# Editing a minibinder against a Pseudomonas gamma-glutamylcyclotransferase family protein

A helical phenylalanine, flanked in sequence by a histidine and a glutamate, marks this site on a gamma-glutamylcyclotransferase family protein from an unclassified Pseudomonas. Arginines and tyrosines make up much of the remaining surface. All structures and binding outcomes here come from computation, not from measurement.

Target sequence, possibly a single domain: MIGYFAYGSNMNPARMQARGLRVLEAMSGYLPGYRLCFNKRATDRAAGRAYANIGHCAAGQVEGVFYRLHDEREISKLDHFEGTPVYYSRECLSIVTAQGVQPAWVYIANPAFRQEGLLPSADYLAHLLAGQQWLSEPYWSALAGWPVHPD

Starting minibinder: MSLELFLRIVEVIEALPEDATPEEMVEALRELKAETEDEEDREIIQELIRLVESKDKEAIEKAVEESDNPLAGYMGGVALGDPPKKKDVFSLDH

Predicted structure:
Amino acid sequence: MIGYFAYGSNMNPARMQARGLRVLEAMSGYLPGYRLCFNKRATDRAAGRAYANIGHCAAGQVEGVFYRLHDEREISKLDHFEGTPVYYSRECLSIVTAQGVQPAWVYIANPAFRQEGLLPSADYLAHLLAGQQWLSEPYWSALAGWPVHPD
Amino acid sequence: MSLELFLRIVEVIEALPEDATPEEMVEALRELKAETEDEEDREIIQELIRLVESKDKEAIEKAVEESDNPLAGYMGGVALGDPPKKKDVFSLDH
């Protein structure tokens, strides 16, 4: 079964549980050839702020969590929380894990909802920081120092 | 369910207080159903109403486990008087 690679708020295990997403297994993973950015324009209660996204970057690498989900119903549930196919679309990409390279769904913001110059809220960033157990120390430290929206 | 219906239900949930009772949630869902013309959407809302109205803990837990509705987990929590915090569930992010 194709897994799910979380590089944003779903790196927080409490968020996965609160969303009722049934997980069989979780492990650290990374996606080469991309970099993390905060350029998905929020259109909900966080309007004026940004959510996580990734973009192509030959020398880059995105860290996150590889989840093995209970079944295919879980990715359909995730599609709703991600606003797919309107705000994010998902692609199947190869994620490097300690158990080898594994295929996973990865959510990438649709071009219409990308906007530069925005910042994540502190509350949103806290979800990513709660994924500390999955992230290398330098990667987590870079997130912890990321500029946040002042509100 | 469609993304549009999902977002409309989330709007209803967000408008309620964090400590909304099952009865308050049912009333809000009934109001949404009354404003909804599509019969399939109305049935989806009605199924959530039935879940929130249930008083049988084991039946609620089974319905949640078997459901493909992304809101079933949250609504089951409302029915049992212990929903997760809205900020931990609802936002259109990754």

That phenylalanine is the target's Phe81. The binder meets the site with its first helix, the region around Pro70 and its C-terminal tail. Each step edits the binder and compares it with the parent, the best design so far.

## Step 1

What do P84E and H94N, both in the tail, do together?

Result: Predicted binding is unchanged, so neither is kept. Glu84 gives up proline's packing against target Ala18. The terminal His94 nestles among the target's tyrosines and hydrogen-bonds to Tyr4 and Glu82; the smaller Asn94 bonds to the Tyr7 side chain instead. The two edits could be individually neutral or could offset each other.

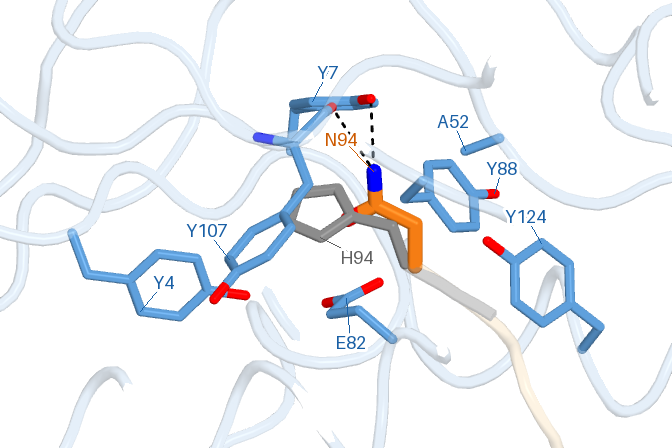
H94N near target Tyr4, Tyr7, Glu82 and Tyr88, with the old side chain gray, the new one orange and target residues blue. In every panel, a dashed line is a polar contact in that particular model; the text follows the consensus of the predictions, so the two can differ.

## Step 2

How does D68E, lengthening an acid in the loop after helix 4, affect binding?

Result: No change is predicted, and the parent stays. Both acids rest against target Arg73, so the extra methylene seems to offer nothing new.

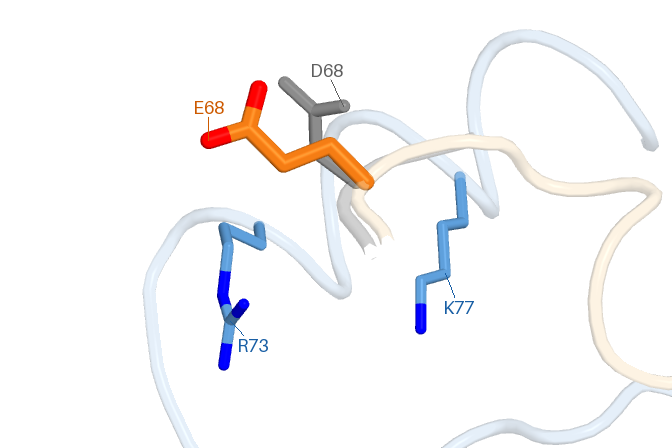
D68E with target Arg73 and Lys77.

## Step 3

What follows from N69D, in the same loop?

Result: The edit is predicted to impair binding severely and is dropped. Asn69 only grazes target Lys77, and the variant cannot be placed with confidence. Contacts do not explain the loss; perhaps the neutral amide helps shape the loop that presents the binder's Pro70.

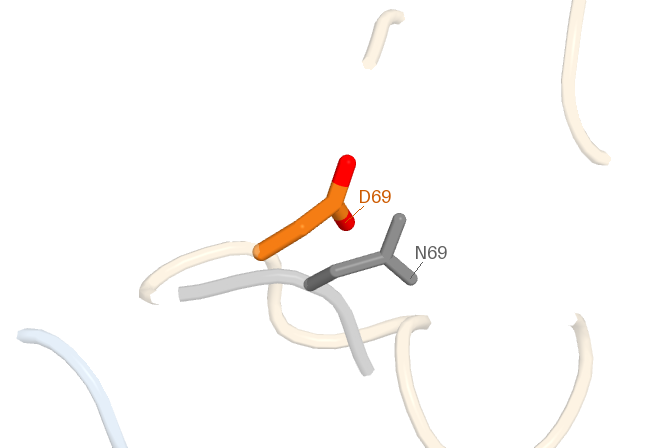
N69D, with no target residue close enough to be drawn.

## Step 4

What happens when H94G removes the last residue's side chain?

Result: Predicted binding is improved, and this design becomes the parent. The ring's contacts vanish, but Gly94 keeps backbone hydrogen bonds to target Ser9, Glu82 and Tyr124 and adds one to Tyr88. Since asparagine brought no net gain in step 1, this recess may suit a bare, flexible backbone best. The gain comes even though the binder's Asp93 now lies near the like-charged target Glu82.

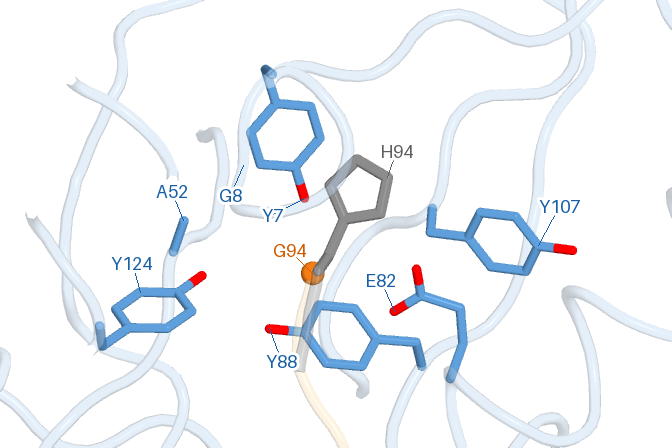
H94G among target Tyr7, Glu82, Tyr88, Tyr107 and Tyr124.

## Step 5

How does the binder respond to E66D in helix 4 and P70I in the following loop?

Result: Predicted binding is sharply reduced, and both are discarded. Asp66 loses a marginal touch on target Arg22, while Ile70 covers Lys77, His80 and Phe81 as proline does. Elsewhere, the binder's Met1 stops packing against target His80, and its Glu65 lets go of Arg22. Losing proline's rigidity could shift the interface, but the shorter acid may also contribute.

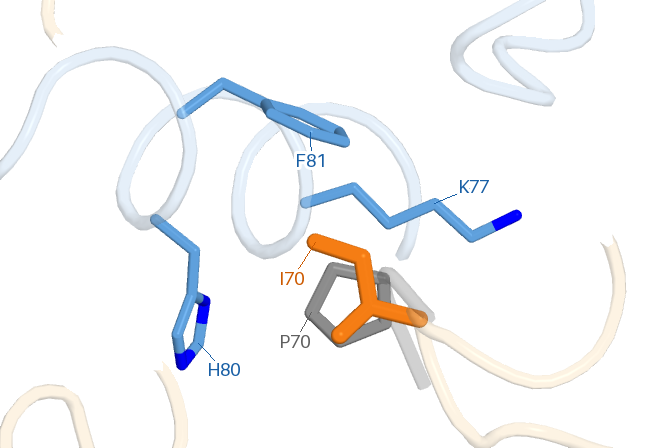
P70I with target Lys77, His80 and Phe81.

## Step 6

What is the effect of adding a methyl group to the tail through S91T?

Result: Predicted binding holds level, so serine stays. Threonine preserves the hydrogen bond to target Arg15 and the backbone bond to Arg19. It also packs against Tyr51, with no evident benefit.

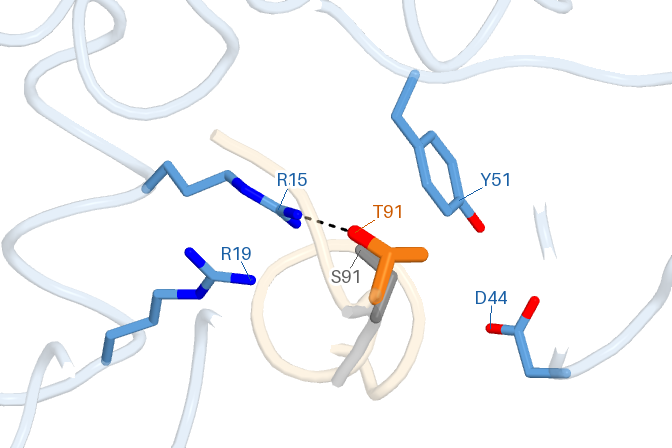
S91T with target Arg15, Arg19, Asp44 and Tyr51.

## Step 7

What does D88E, another tail edit, do?

Result: It leaves predicted binding unchanged and is not kept. Either acid bonds to target Arg15 through the binder's backbone, which probably makes side-chain length unimportant.

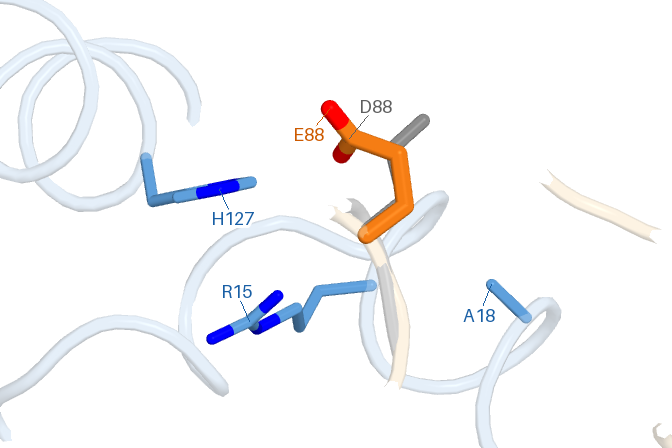
D88E with target Arg15, Ala18 and His127.

## Step 8

What comes of M1L at the N-terminus with E14A in helix 1?

Result: The prediction is about the same, and the parent stands. Leu1 reproduces methionine's packing and backbone bond at target His80. Ala14 trades a salt bridge with target Arg45 for simple packing, suggesting that this charge pair is dispensable.

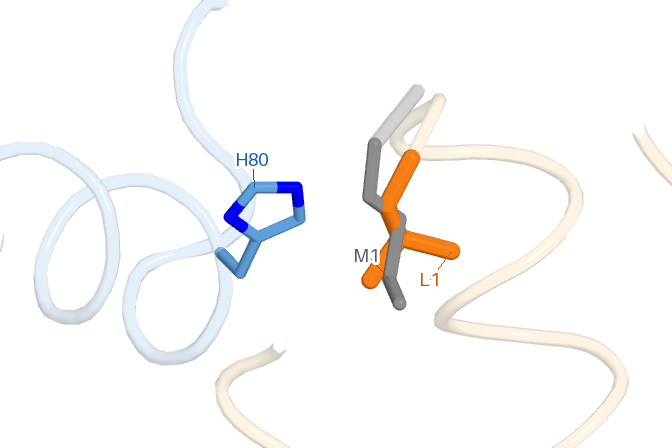
M1L beside target His80.

## Step 9

How do two histidines, F6H in helix 1 and D68H in the loop after helix 4, fare?

Result: The pair is predicted to impair binding greatly and is set aside. In the parent, Phe6 lies against target His80 and Phe81, and Asp68 against Arg73; the variant has no reliable placement. A more polar ring may suit the aromatic patch poorly, or the acid may be missed beside arginine.

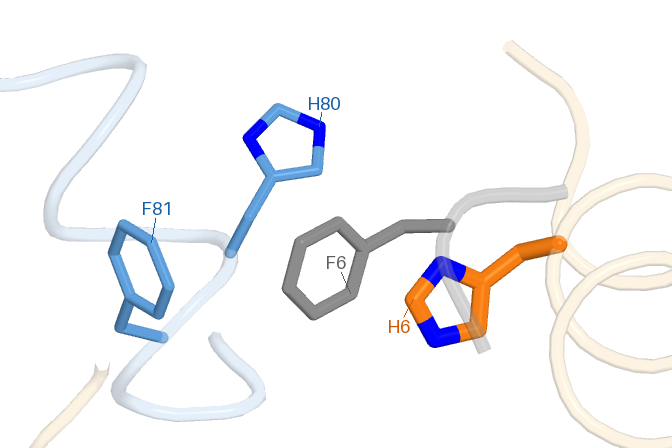
F6H laid onto the parent's pose, with target His80 and Phe81.

## Step 10

What do G73Y in helix 5 and L92I in the tail do?

Result: Together they are predicted to improve binding, and both enter the new parent. Gly73 makes no lasting contact, whereas Tyr73 lies over target Ala18 and Gly20, small residues that leave room for a ring. Ile92 gives up leucine's backbone bond to target Lys40 and packing against Tyr87, only brushing Tyr51 and residues 81 to 83.

The binder's Asp93 also loses its salt bridge to target Arg19, and Gly94 its bonds to Ser9 and Tyr124. The new aromatic packing plausibly outweighs these losses, though neither edit is tested alone.

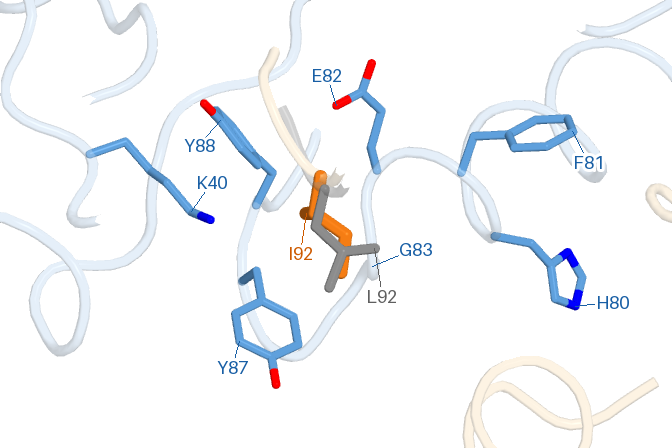
L92I with target Lys40, Phe81, Glu82, Gly83 and Tyr87.

## Step 11

What is the outcome of F6R in helix 1 with D93N in the tail?

Result: Predicted binding is much reduced, so the parent stays. The binder's Arg6 packs against target His80 and bonds to its backbone, but lacks phenylalanine's contact with Phe81. Asn93 merely skims target Tyr51, where aspartate packs. Lost aromatic contact would fit step 9 too, yet removing an acid from an arginine-rich site could also be costly.

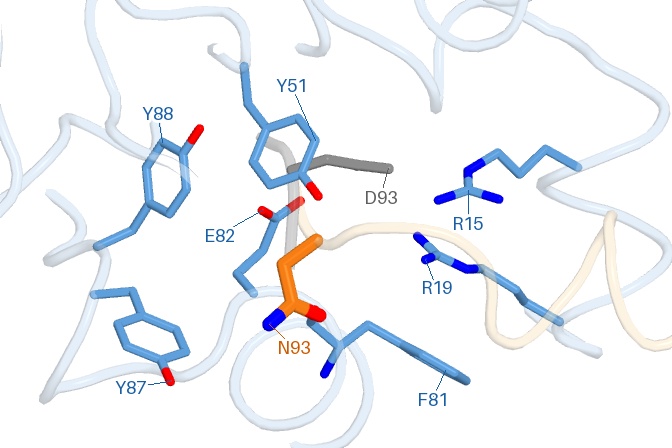
D93N with target Arg15, Arg19, Tyr51 and Phe81.

## Step 12

What does an aromatic ring in helix 4, E65F, change?

Result: Predicted binding is unchanged, and the edit is not adopted. Phe65 retains the backbone bond to target Arg22 and adds packing against it, apparently to little effect. The binder's Ser91 meanwhile switches its hydrogen bond from target Arg15 to Tyr51.

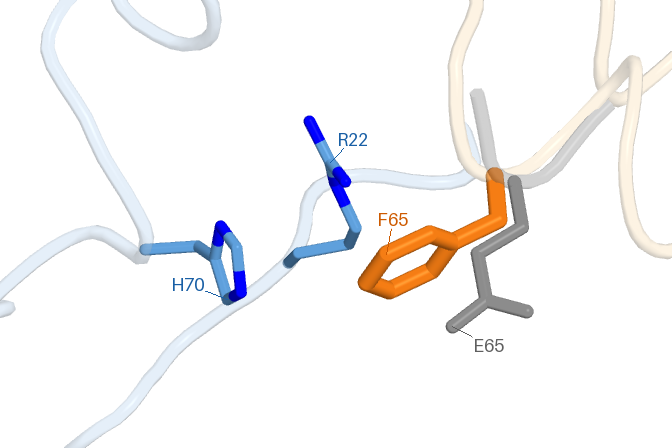
E65F with target Arg22 and His70.

## Step 13

How do the loop edits P70R and D88S fare together?

Result: They are predicted to impair binding heavily, and neither is kept. No dependable complex emerges. Arginine replaces the compact proline that fits against target Lys77, His80 and Phe81, bringing positive charge toward a lysine. That seems the likelier cause, since Asp88 binds target Arg15 through its backbone, but losing that acid may matter too.

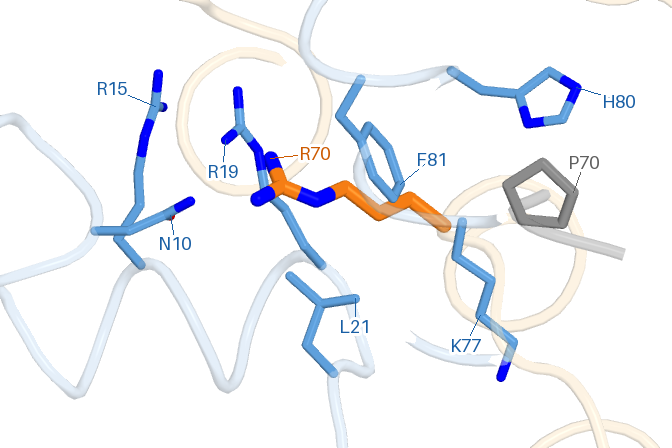
P70R laid onto the parent's pose, with target Arg19, Lys77, His80 and Phe81.

## Step 14

What follows from L3I in helix 1 and F90A in the tail?

Result: Predicted binding falls steeply, and both are dropped. Leu3 packs against target Gly83 and Val86; Ile3 keeps Gly83 but exchanges Val86 for His80 and Thr84. Ala90 loses phenylalanine's light touch on target Phe81, and the binder's Val89 leaves that ring too. The polar bonds that Asp93 and Gly94 lose in step 10 return without rescuing the design, which suggests that hydrophobic fit matters more.

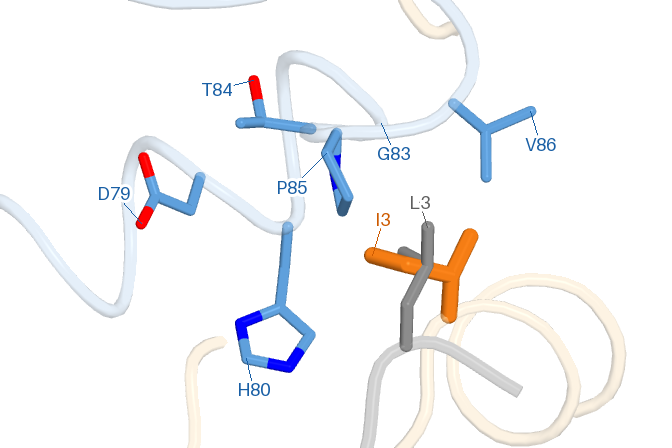
L3I with target His80, Gly83, Thr84 and Val86.

## Step 15

What about a small polar residue in helix 4, E65S?

Result: Predicted binding stays where it is, as does the parent. Serine makes the same backbone bond to target Arg22, so glutamate's charge appears unnecessary. The binder's Asp93 regains its salt bridge with target Arg19, without a net gain.

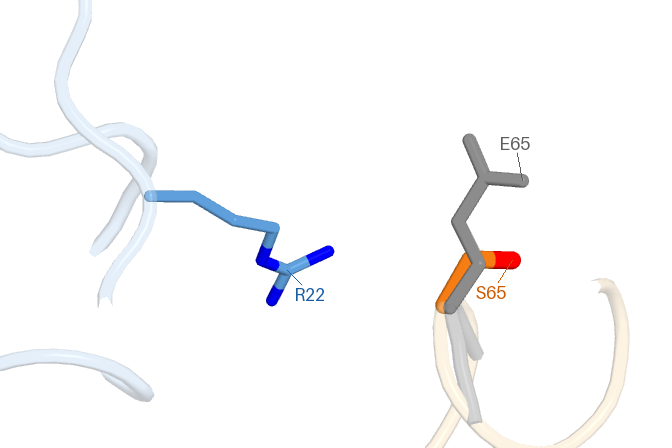
E65S beside target Arg22.

## Step 16

What happens with two arginines, Y73R in helix 5 and D93R in the tail?

Result: A large reduction in binding is predicted, and both are discarded. The variant finds no convincing position on the target. The edits remove the tyrosine covering target Ala18 and Gly20 and the aspartate against Tyr51. Either loss could matter, as could repulsion from target Arg15 and Arg19.

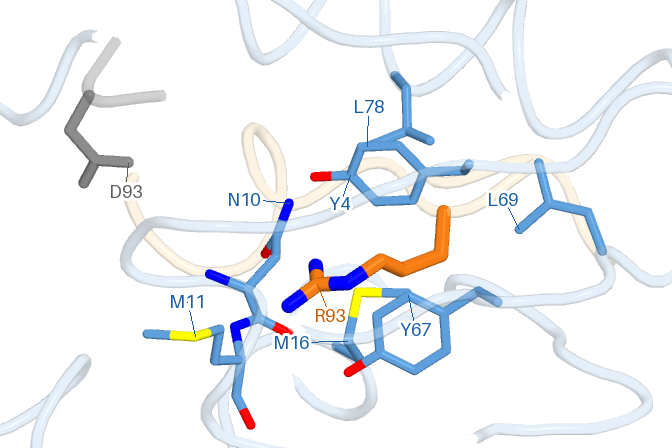
D93R laid onto the parent's pose, with target Tyr4, Asn10, Met11 and Met16.

## Step 17

What do E65P in helix 4 and V89T in the tail do?

Result: Predicted binding is unchanged, so neither carries forward. Even proline preserves the backbone bond to target Arg22. Threonine, shaped much like valine, keeps the backbone bond to target Arg19 and the packing against Phe81, though not against Ala18.

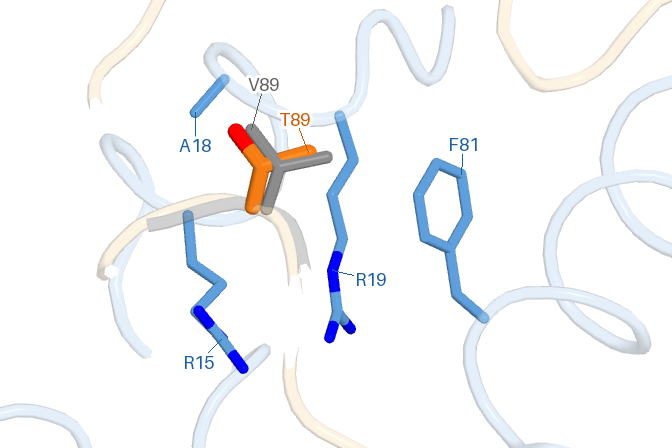
V89T with target Arg15, Ala18, Arg19 and Phe81.

## Step 18

How does a branched N-terminal residue, M1I, compare?

Result: The edit makes no appreciable difference to predicted binding, and methionine stays. Like leucine earlier, isoleucine keeps the packing and backbone bond at target His80, suggesting that several aliphatic shapes serve.

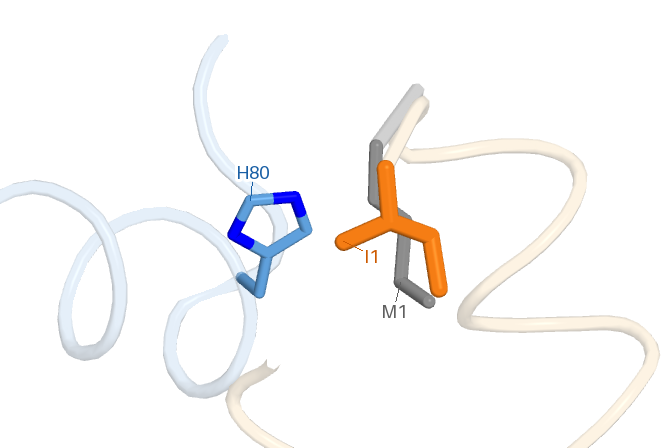
M1I beside target His80.

## What this target wants

The best design comes from step 10 and carries G73Y, L92I and H94G. Its predicted binding is greatly improved over the start, and its interface is modelled with confidence.

Final sequence: MSLELFLRIVEVIEALPEDATPEEMVEALRELKAETEDEEDREIIQELIRLVESKDKEAIEKAVEESDNPLAYYMGGVALGDPPKKKDVFSIDG

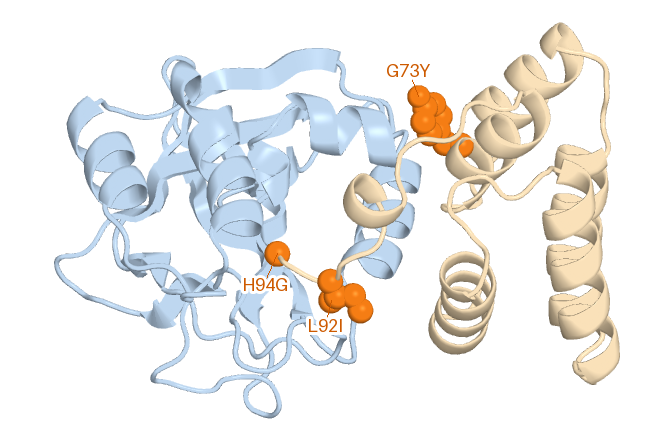
The final complex, with the target pale blue, the binder pale orange and side chains that differ from the start as orange spheres.

The predictions favor hydrophobic cover around target His80 and Phe81, supplied by the binder's Phe6, Pro70, Val89 and an aliphatic residue at position 1, with Leu3 reaching target Gly83 and Val86. They also favor a tyrosine at binder position 73 over target Ala18 and Gly20, tested as a gain only alongside Ile92, and glycine at the C-terminus.

Binder positions 65 and 88 hold target Arg22 and Arg15 through the backbone; position 65 accepts very different side chains, and position 88 either acid. Position 68 also takes either acid against target Arg73, position 89 tolerates threonine, and position 91 takes either small hydroxyl residue near target Arg15.

The clearest thing to avoid is aspartate in place of the binder's Asn69. The predictions also argue against replacing its Phe6, Pro70 or Asp93, trimming Phe90 while changing Leu3, or adding arginines to face this already basic site, though those warnings all rest on paired edits.